Designing a minibinder against an Acinetobacter surface adhesin

The target is a surface-adhesin E family protein from the Acinetobacter calcoaceticus/baumannii complex, possibly just one domain of it.

Target sequence: MKILIFIASVLFSSWAFPADNWLQITNTTKSIFSFDPDNIDNVTYQGKSYIKTWIREEELNQAKGQEGKLNGNKTMILYYFDCANKQLAIKSATKYRNGEPVKGNSINLNYLKFNDVIPDTVADDFLTYSCAGR

The site spans several target strands, including the stretch from V102 to I107, the loops carrying Y111 and K113, and a helical patch around V122. The binder has 79 residues.

Starting design: DDEFVDLPIPFLAQFNKNGETIITIDNTIIIAPKDESEEDLKEKIRKAVEEALEEYEIDFDEELFEDILFLLLGFDDDD

Backbone model:
């Protein structure tokens, strides 16, 4: 019993350190947004190169006395960025509730569309951090 | 099997740090103040989705619209 707990704790600790590489980029009053700088990749689409970035959105509890706490809702969002033209597209998103996937979508490649990143939005920060040093 | 839906139109929400929400449905841009009622915002989004689906020659489907709302706004009704 105690040995299994110790082994599981050690394995999770080692496992979590390499896997828990999410850095907070920014937030709104409703959500915290993070990215994994080790999971940013180049992707080619229609003959042009883009940056592919996973963004993690974690919802904040809005109830009084629960400030700063997460409410268990999380969204994993895959963005494509055109760093040169400062544009982005959402390729897919998956929503989780209390660690369980509840809904996901992907935009069909035939309908993927890039839009200008709007100043003073959280997406402007996503572009900045995803495109840094790239 | 309904966890991963291949949606037929592009959409995006960009949240302004001053409290506005900027929503793009295909070619339509909706700017919503942070205190706009959920009902009014949903109606604006519905019209944009209807227009986009018509342009793509896709029949409007209420379930598709609700899927878009869920992923775009999260159905956070405690506020």
């Amino acid at each position: 019993m105690k040995i299994l707990i110790f082994i599981a704790s050690v394995l999770f600790s080692s496992w979590a350190f390499p896997a828990d590489n999410w850095l907070q980029i920014t937030n709104t009053t409703k959500s915290i947004f993070s990215f994994d700088p080790d999971n940013i990749d180049n992707v080619t689409y229609q003959g042009k190169s883009y940056i592919k970035t996973w963004i993690r959105e974690e919802e904040l509890n809005q109830a009084k006395g629960q400030e700063g706490k997460l409410n268990g809702n999380k969204t994993m969002i895959l963005y494509y960025f055109d760093c040169a033209n400062k544009q982005l597209a959402i390729k897919s998103a998956t929503k989780y509730r209390n660690g369980e996937p509840v809904k996901g979508n992907s935009i069909n490649l035939n309908y993927l569309k890039f839009n200008d990143v709007i100043p003073d939005t959280v997406a402007d920060d996503f572009l900045t951090y995803s495109c840094a040093g790239r | 099997d309904d966890e991963f839906v291949d949606l037929p139109i592009p959409f995006l929400a960009q949240f302004n740090k001053n409290g506005e929400t900027i929503i793009t449905i295909d070619n339509t841009i909706i700017i919503a103040p942070k205190d706009e009622s959920e009902e009014d915002l949903k109606e604006k989004i519905r019209k944009a989705v209807e227009e986009a689906l018509e342009e793509y020659e896709i029949d409007f489907d209420e379930e598709l619209f609700e899927d878009i709302l869920f992923l775009l706004l999260g159905f956070d009704d405690d506020d």

All structures and binding effects here are computed predictions, and none is an experimental measurement. Each mutant is made from, and compared with, the working design, meaning the best so far. Substitutions are always in the binder.

1. Q: What does D6N do? A: Predicted binding is essentially unchanged. D6, in the binder's opening loop, hydrogen-bonds to the target's N108 and rests against it. Neutral asparagine only grazes that stretch, suggesting that these bonds are dispensable. The starting design remains the working design.

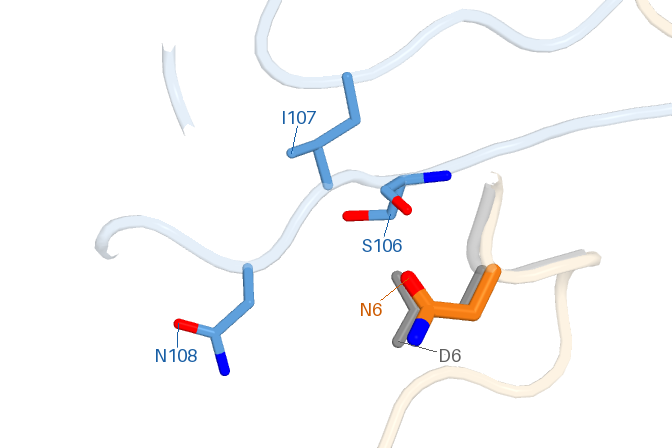
D6N beside target S106, I107 and N108, with the old side chain gray, the new one orange and target residues blue. Each close-up shows one of several predicted models, with close polar atoms joined by dashes; the text goes by what most predictions agree on, which may be fewer bonds.

2. Q: How does E3R/F70R fare? A: It is a poorer predicted binder and is dropped. Loop residue E3 only skims target G104, but F70, in the binder's second helix, lies against target K95, V102 and K103. The mutant cannot be placed reliably. Arginine near those lysines may be repelled, though neither substitution is tested alone.

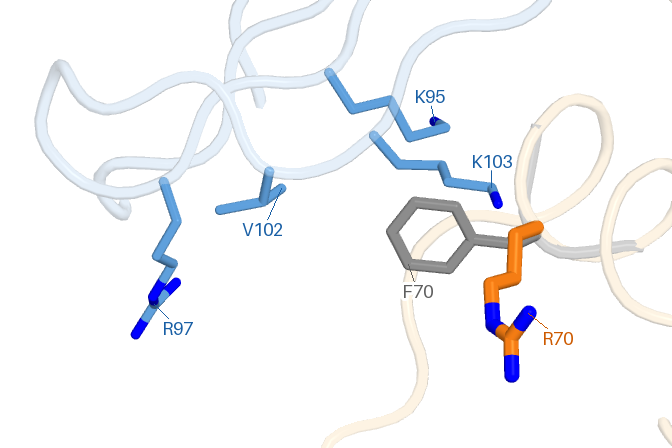
F70R with target K95, R97, V102 and K103.

3. Q: What follows from the loop substitutions F4Y/D6S/N27A? A: The mutant scores below the working design and is set aside. Originally, F4 rests on target T94 and G104, D6 bonds to target N108, and N27 bonds to target K113. Alanine cannot make that last side-chain bond, but without a trustworthy model the cause stays open.

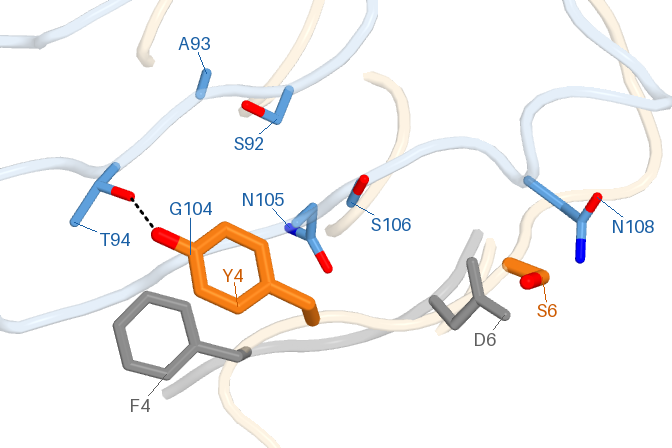
F4Y/D6S with target T94, G104, S106 and N108.

4. Q: And D6E/N27V? A: This pair is predicted to diminish binding and is not kept. Glutamate lengthens the acid facing target N108, while valine removes the polar group facing target K113. No dependable complex emerges, so either could be responsible.

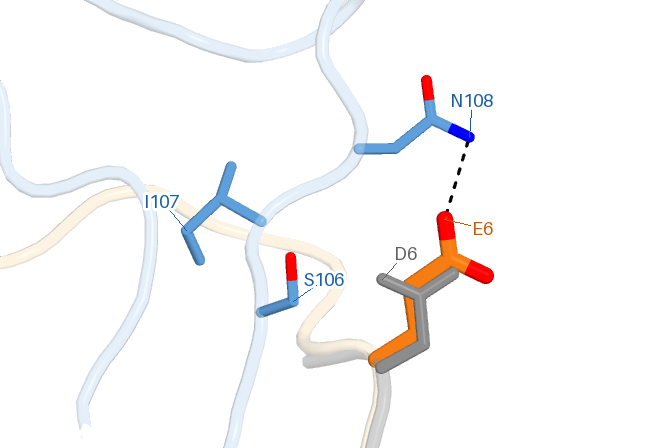
D6E with target S106, I107 and N108.

5. Q: What happens with F70Y/L73A in the second helix? A: The mutant is predicted to bind more weakly and is discarded. It adds a hydroxyl to the ring beside target K95 and trims a leucine that only brushes that lysine. Its placement is uncertain, and the old contacts do not explain the loss.

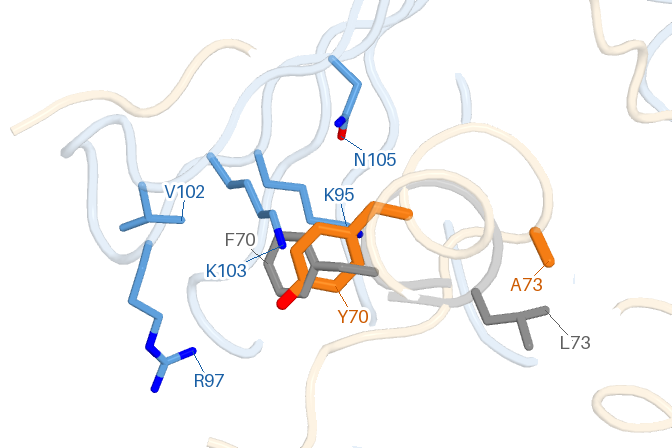
F70Y/L73A near target K95, R97, V102 and K103.

6. Q: What about F70Y alone? A: It is predicted to be tolerated, though it is not adopted. Tyrosine still lies against target K95 and K103, losing V102 and the backbone bond to K95. The previous loss therefore points to L73A, alone or in combination, perhaps because the leucine supports the binder's own fold.

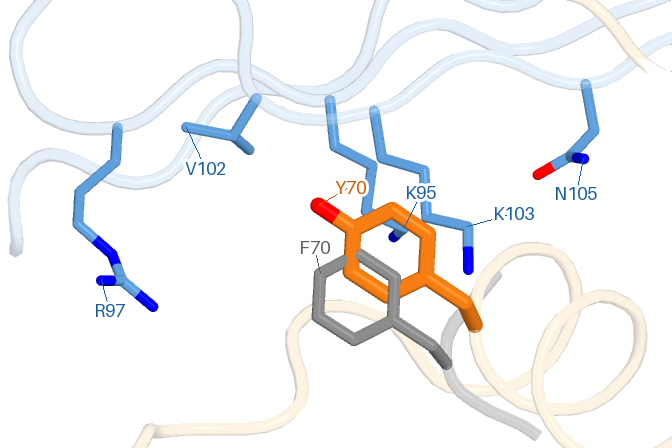
F70Y with target K95, V102 and K103.

7. Q: How does L7M/F70W compare? A: It scores level with the working design, which stays. In the opening loop, methionine keeps leucine's backbone bonds to target S106 and N108 and extends its contact from N105 to S106 and I107. Tryptophan retains target K95 and K103, plausibly because aromatic rings suit the long carbon stems of lysines.

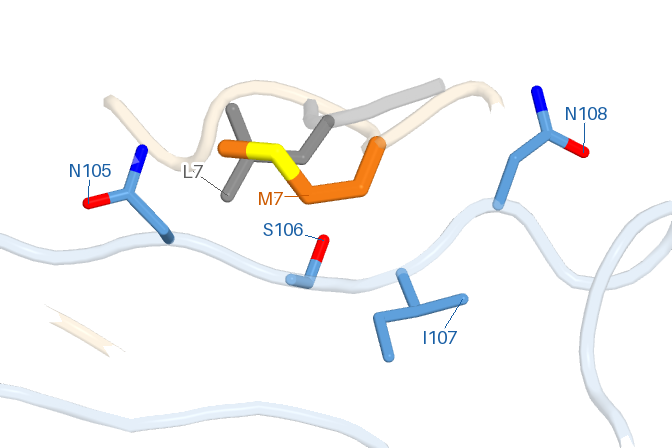
L7M along target N105, S106, I107 and N108.

8. Q: What is the effect of E3S/Y56H/D67S? A: Predicted binding hardly moves, and the mutant is not retained. S3 skims target G104 as E3 did. In the first helix, H56 loses tyrosine's contact with target Y111, and in the second, S67 gives up a salt bridge to target K103. A new bridge from binder D76 to target R97 may compensate.

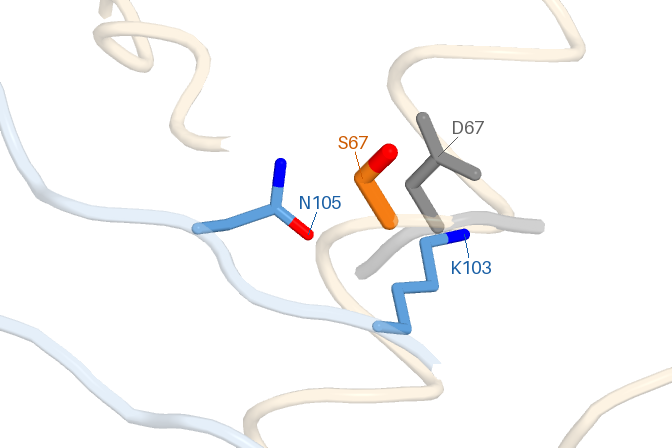
D67S with target K103 and N105.

9. Q: Does P8V change anything? A: It is predicted to be neutral and is not carried forward. Valine leans on target Y111 as proline did, so a small nonpolar side chain seems sufficient at this loop position.

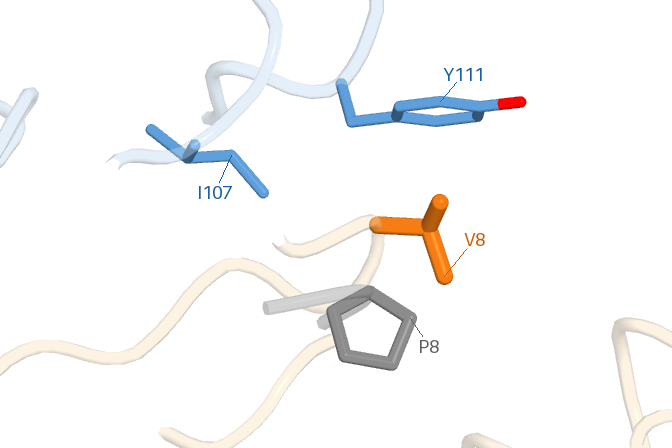
P8V with target I107 and Y111.

10. Q: What comes of L71E/L73D? A: The pair is predicted to be damaging and is rejected. Binder L71 sits against target K95 and N105, with L73 at the fringe. The mutant has no convincing placement. Despite the nearby lysine, acids may replace these helix leucines poorly because they sacrifice nonpolar packing.

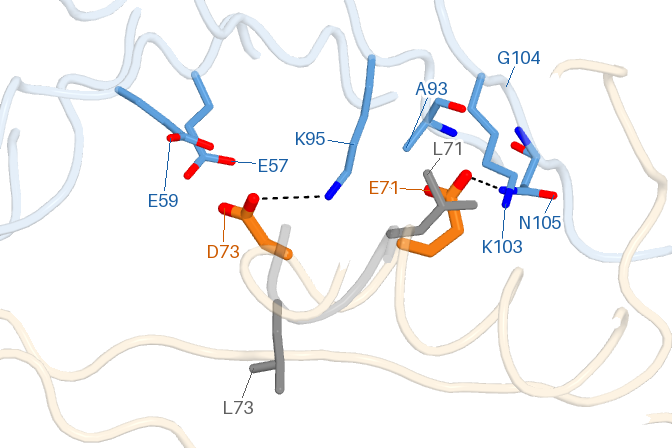
L71E/L73D near target A93, K95, K103 and N105.

11. Q: Where does D26V/N27W/F70Q land? A: It scores below the working design and goes no further. Loop residues D26 and N27, both bonded to target K113, become hydrophobic, and the ring beside target K95 becomes an amide. With no reliable structure, these effects cannot be separated.

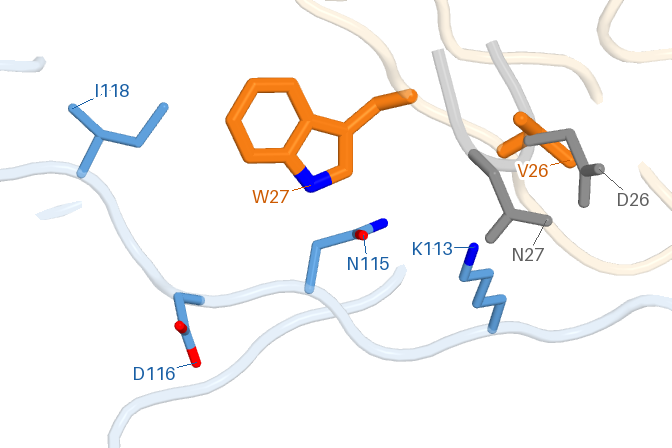
D26V/N27W laid onto the earlier design's pose, with target K113, N115, D116 and I118.

12. Q: How does E3Y/F15Y/N27W do? A: Binding is predicted to stay about the same, so the working design stands. Y3 gains contact with target P101, V102 and K103 and a backbone bond to G104. In the first strand, Y15 keeps target V122 but loses F33. W27 lies against target K113 instead of bonding to it, so that bond appears nonessential. Gains and losses may cancel.

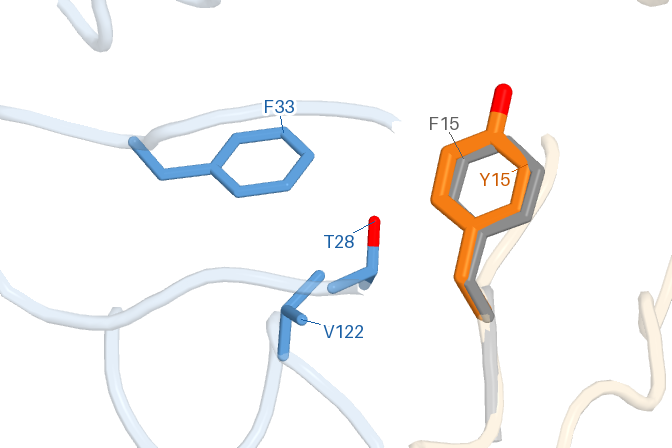
F15Y with target T28, F33 and V122.

13. Q: What does Q14S do in the first strand? A: It is predicted to be tolerated, but is not taken up. Glutamine bonds to the backbone of target D116 and I118. The shorter serine bonds to target T121 and the backbone of A123 instead, suggesting that this pocket offers alternative polar partners.

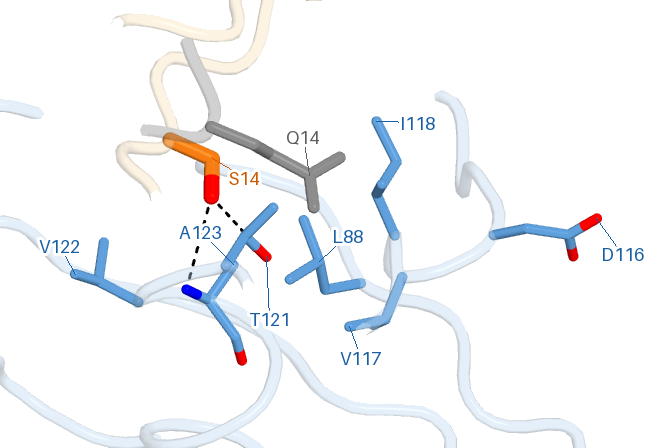
Q14S with target D116, I118, T121 and A123.

14. Q: What results from F70K/L71F? A: This is a poorer predicted binder, and it is left behind. Lysine replaces the ring facing target K95 and K103, and a bulkier residue replaces the leucine at target N105. The complex is too uncertain to read, but charge repulsion or crowding could contribute.

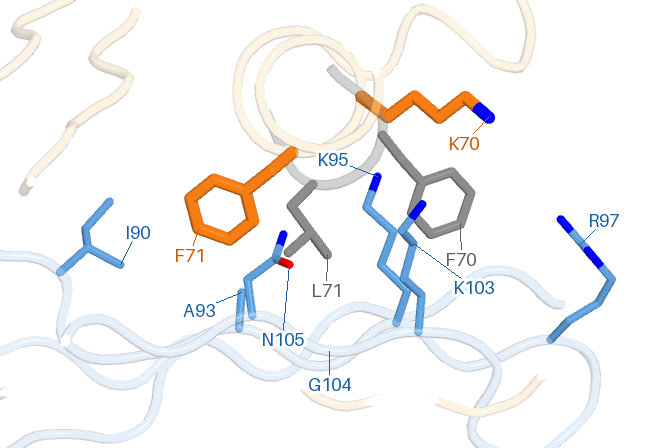
F70K/L71F near target A93, K95, K103 and N105.

15. Q: How do the loop substitutions E3I/I9V/N27D fare? A: They are predicted to boost binding, and this mutant becomes the working design. Unlike glutamate, I3 nestles against target P101 and V102 and pairs its backbone with G104. Position 9 stays peripheral. D27 turns a hydrogen bond with target K113 into a salt bridge, and binder D26 forms one too. Nonpolar contact and charge pairing may both help, but neither is isolated.

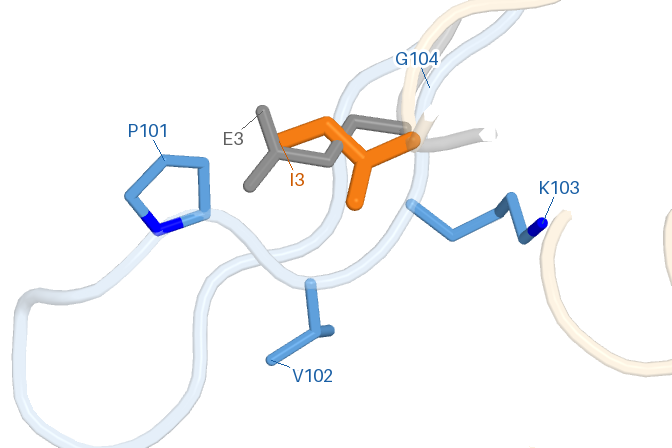
E3I with target P101, V102, K103 and G104.

16. Q: What about F4Y/Q14E? A: The mutant scores about even with the working design and is passed over. Y4 keeps target G104 but loses T94. E14 trades glutamine's bonds to the backbone of target D116 and I118 for one to T121, again suggesting some latitude among polar residues here.

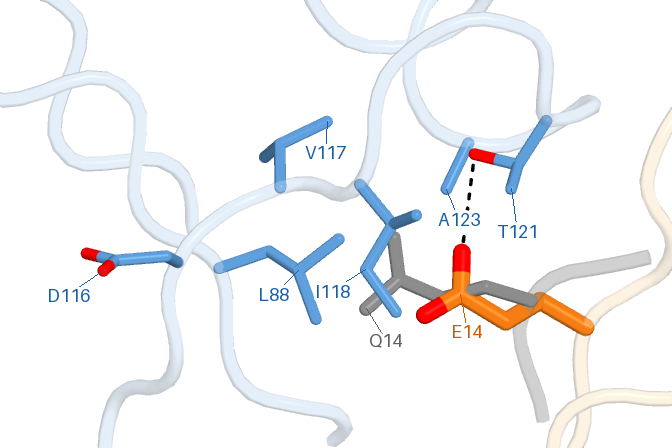
Q14E with target D116, I118, T121 and A123.

17. Q: What is the effect of L7I? A: It is predicted to be advantageous and joins the working design. Leucine touches target N105 and I107 and shares a backbone bond with S106, whereas isoleucine keeps only N105. The contacts do not explain the gain. Possibly the branch near isoleucine's backbone favors an extended chain.

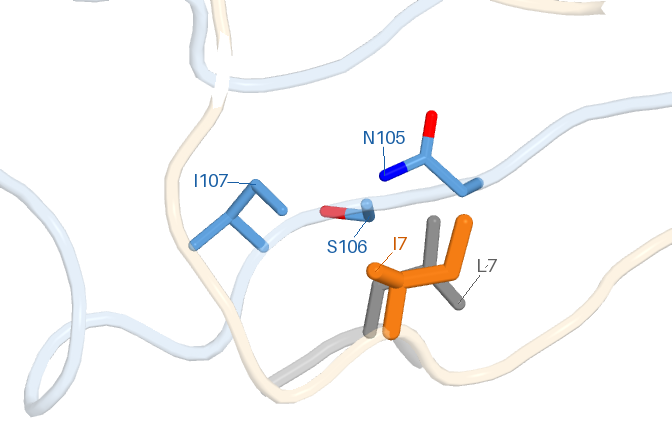
L7I with target N105, S106 and I107.

18. Q: What happens with D6N/P10S? A: The mutant is predicted to bind far more tightly and becomes the working design. N6 rests on target Y111, where D6 had been only grazing S106. Loop residue S10 keeps proline's contact with target K113 and adds a hydrogen bond to N115. The binder also shifts, with I3 leaving target P101, V102 and G104 for N105 and S106, and F4 reaching N108. Removing proline may free the loop to realign. D6N was neutral earlier, but in a different background, so credit cannot go to P10S alone.

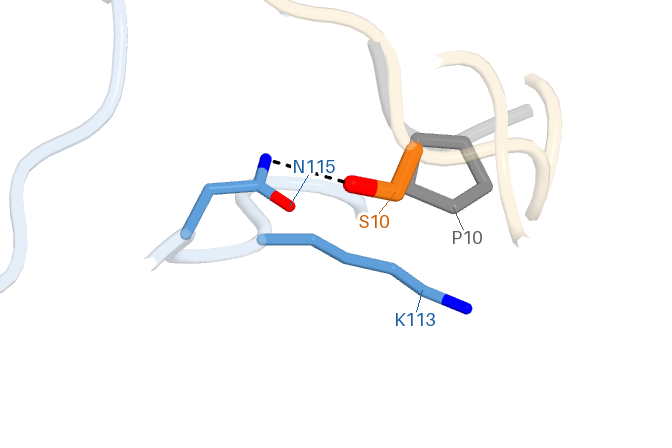
P10S with target K113 and N115, the old binder laid onto the new pose.

19. Q: How does I3Y/P8Q/K34W compare? A: It is a far poorer predicted binder and is not kept. All are loop positions with backbone bonds to the target: I3 to S106, P8 to K113 and K34 to K30. No credible complex is obtained. Larger side chains might disturb this arrangement, but the culprit is unknown.

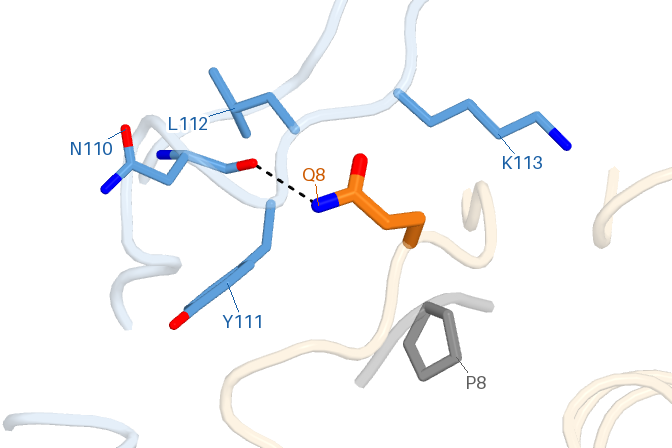
P8Q with target N110, Y111, L112 and K113.

The best design is mutant 18, which carries E3I/D6N/L7I/I9V/P10S/N27D and scores far above the start, with a confidently modelled interface.

Final design: DDIFVNIPVSFLAQFNKNGETIITIDDTIIIAPKDESEEDLKEKIRKAVEEALEEYEIDFDEELFEDILFLLLGFDDDD

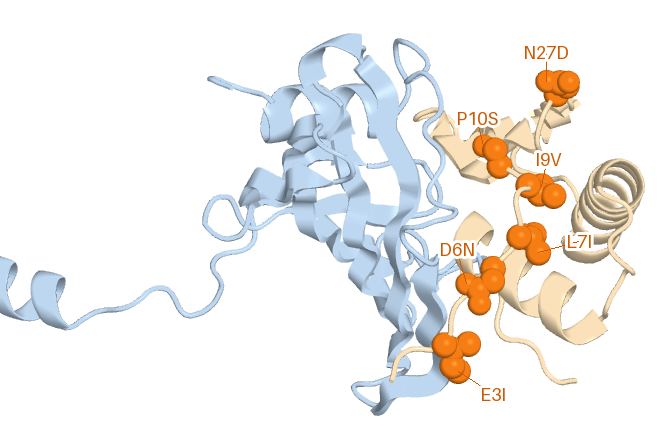
The final complex, with the target pale blue, the binder pale orange and side chains that differ from the start as orange spheres.

What does this target want? The predictions favor an extended opening loop, with binder I3 and V5 bonding through their backbones to target S106 and F4 lying against I107 and N108. They favor isoleucine at 7 and, as a pair, asparagine at 6 and serine at 10, facing target Y111 and N115. D27 arrives with a predicted gain, but its salt bridge is not among the final contacts.

In the binder's first strand, hydrophobic F11, L12 and F15 cover target I107, L88, I90 and V122, while position 14 accepts several polar side chains. Nearby, binder I22 meets target I118, and binder K17 pairs with target D125. In the second helix, the predictions favor an aromatic ring at 70 against target K95 and K103, with leucines retained at 71 and 73. Just beyond, binder D76 pairs with target K95 and R97.

The predictions argue against charged or amide side chains at 70, replacing those leucines, and enlarging positions 3, 8 and 34 together in the final design. Each of these cautions rests on mutants with several substitutions.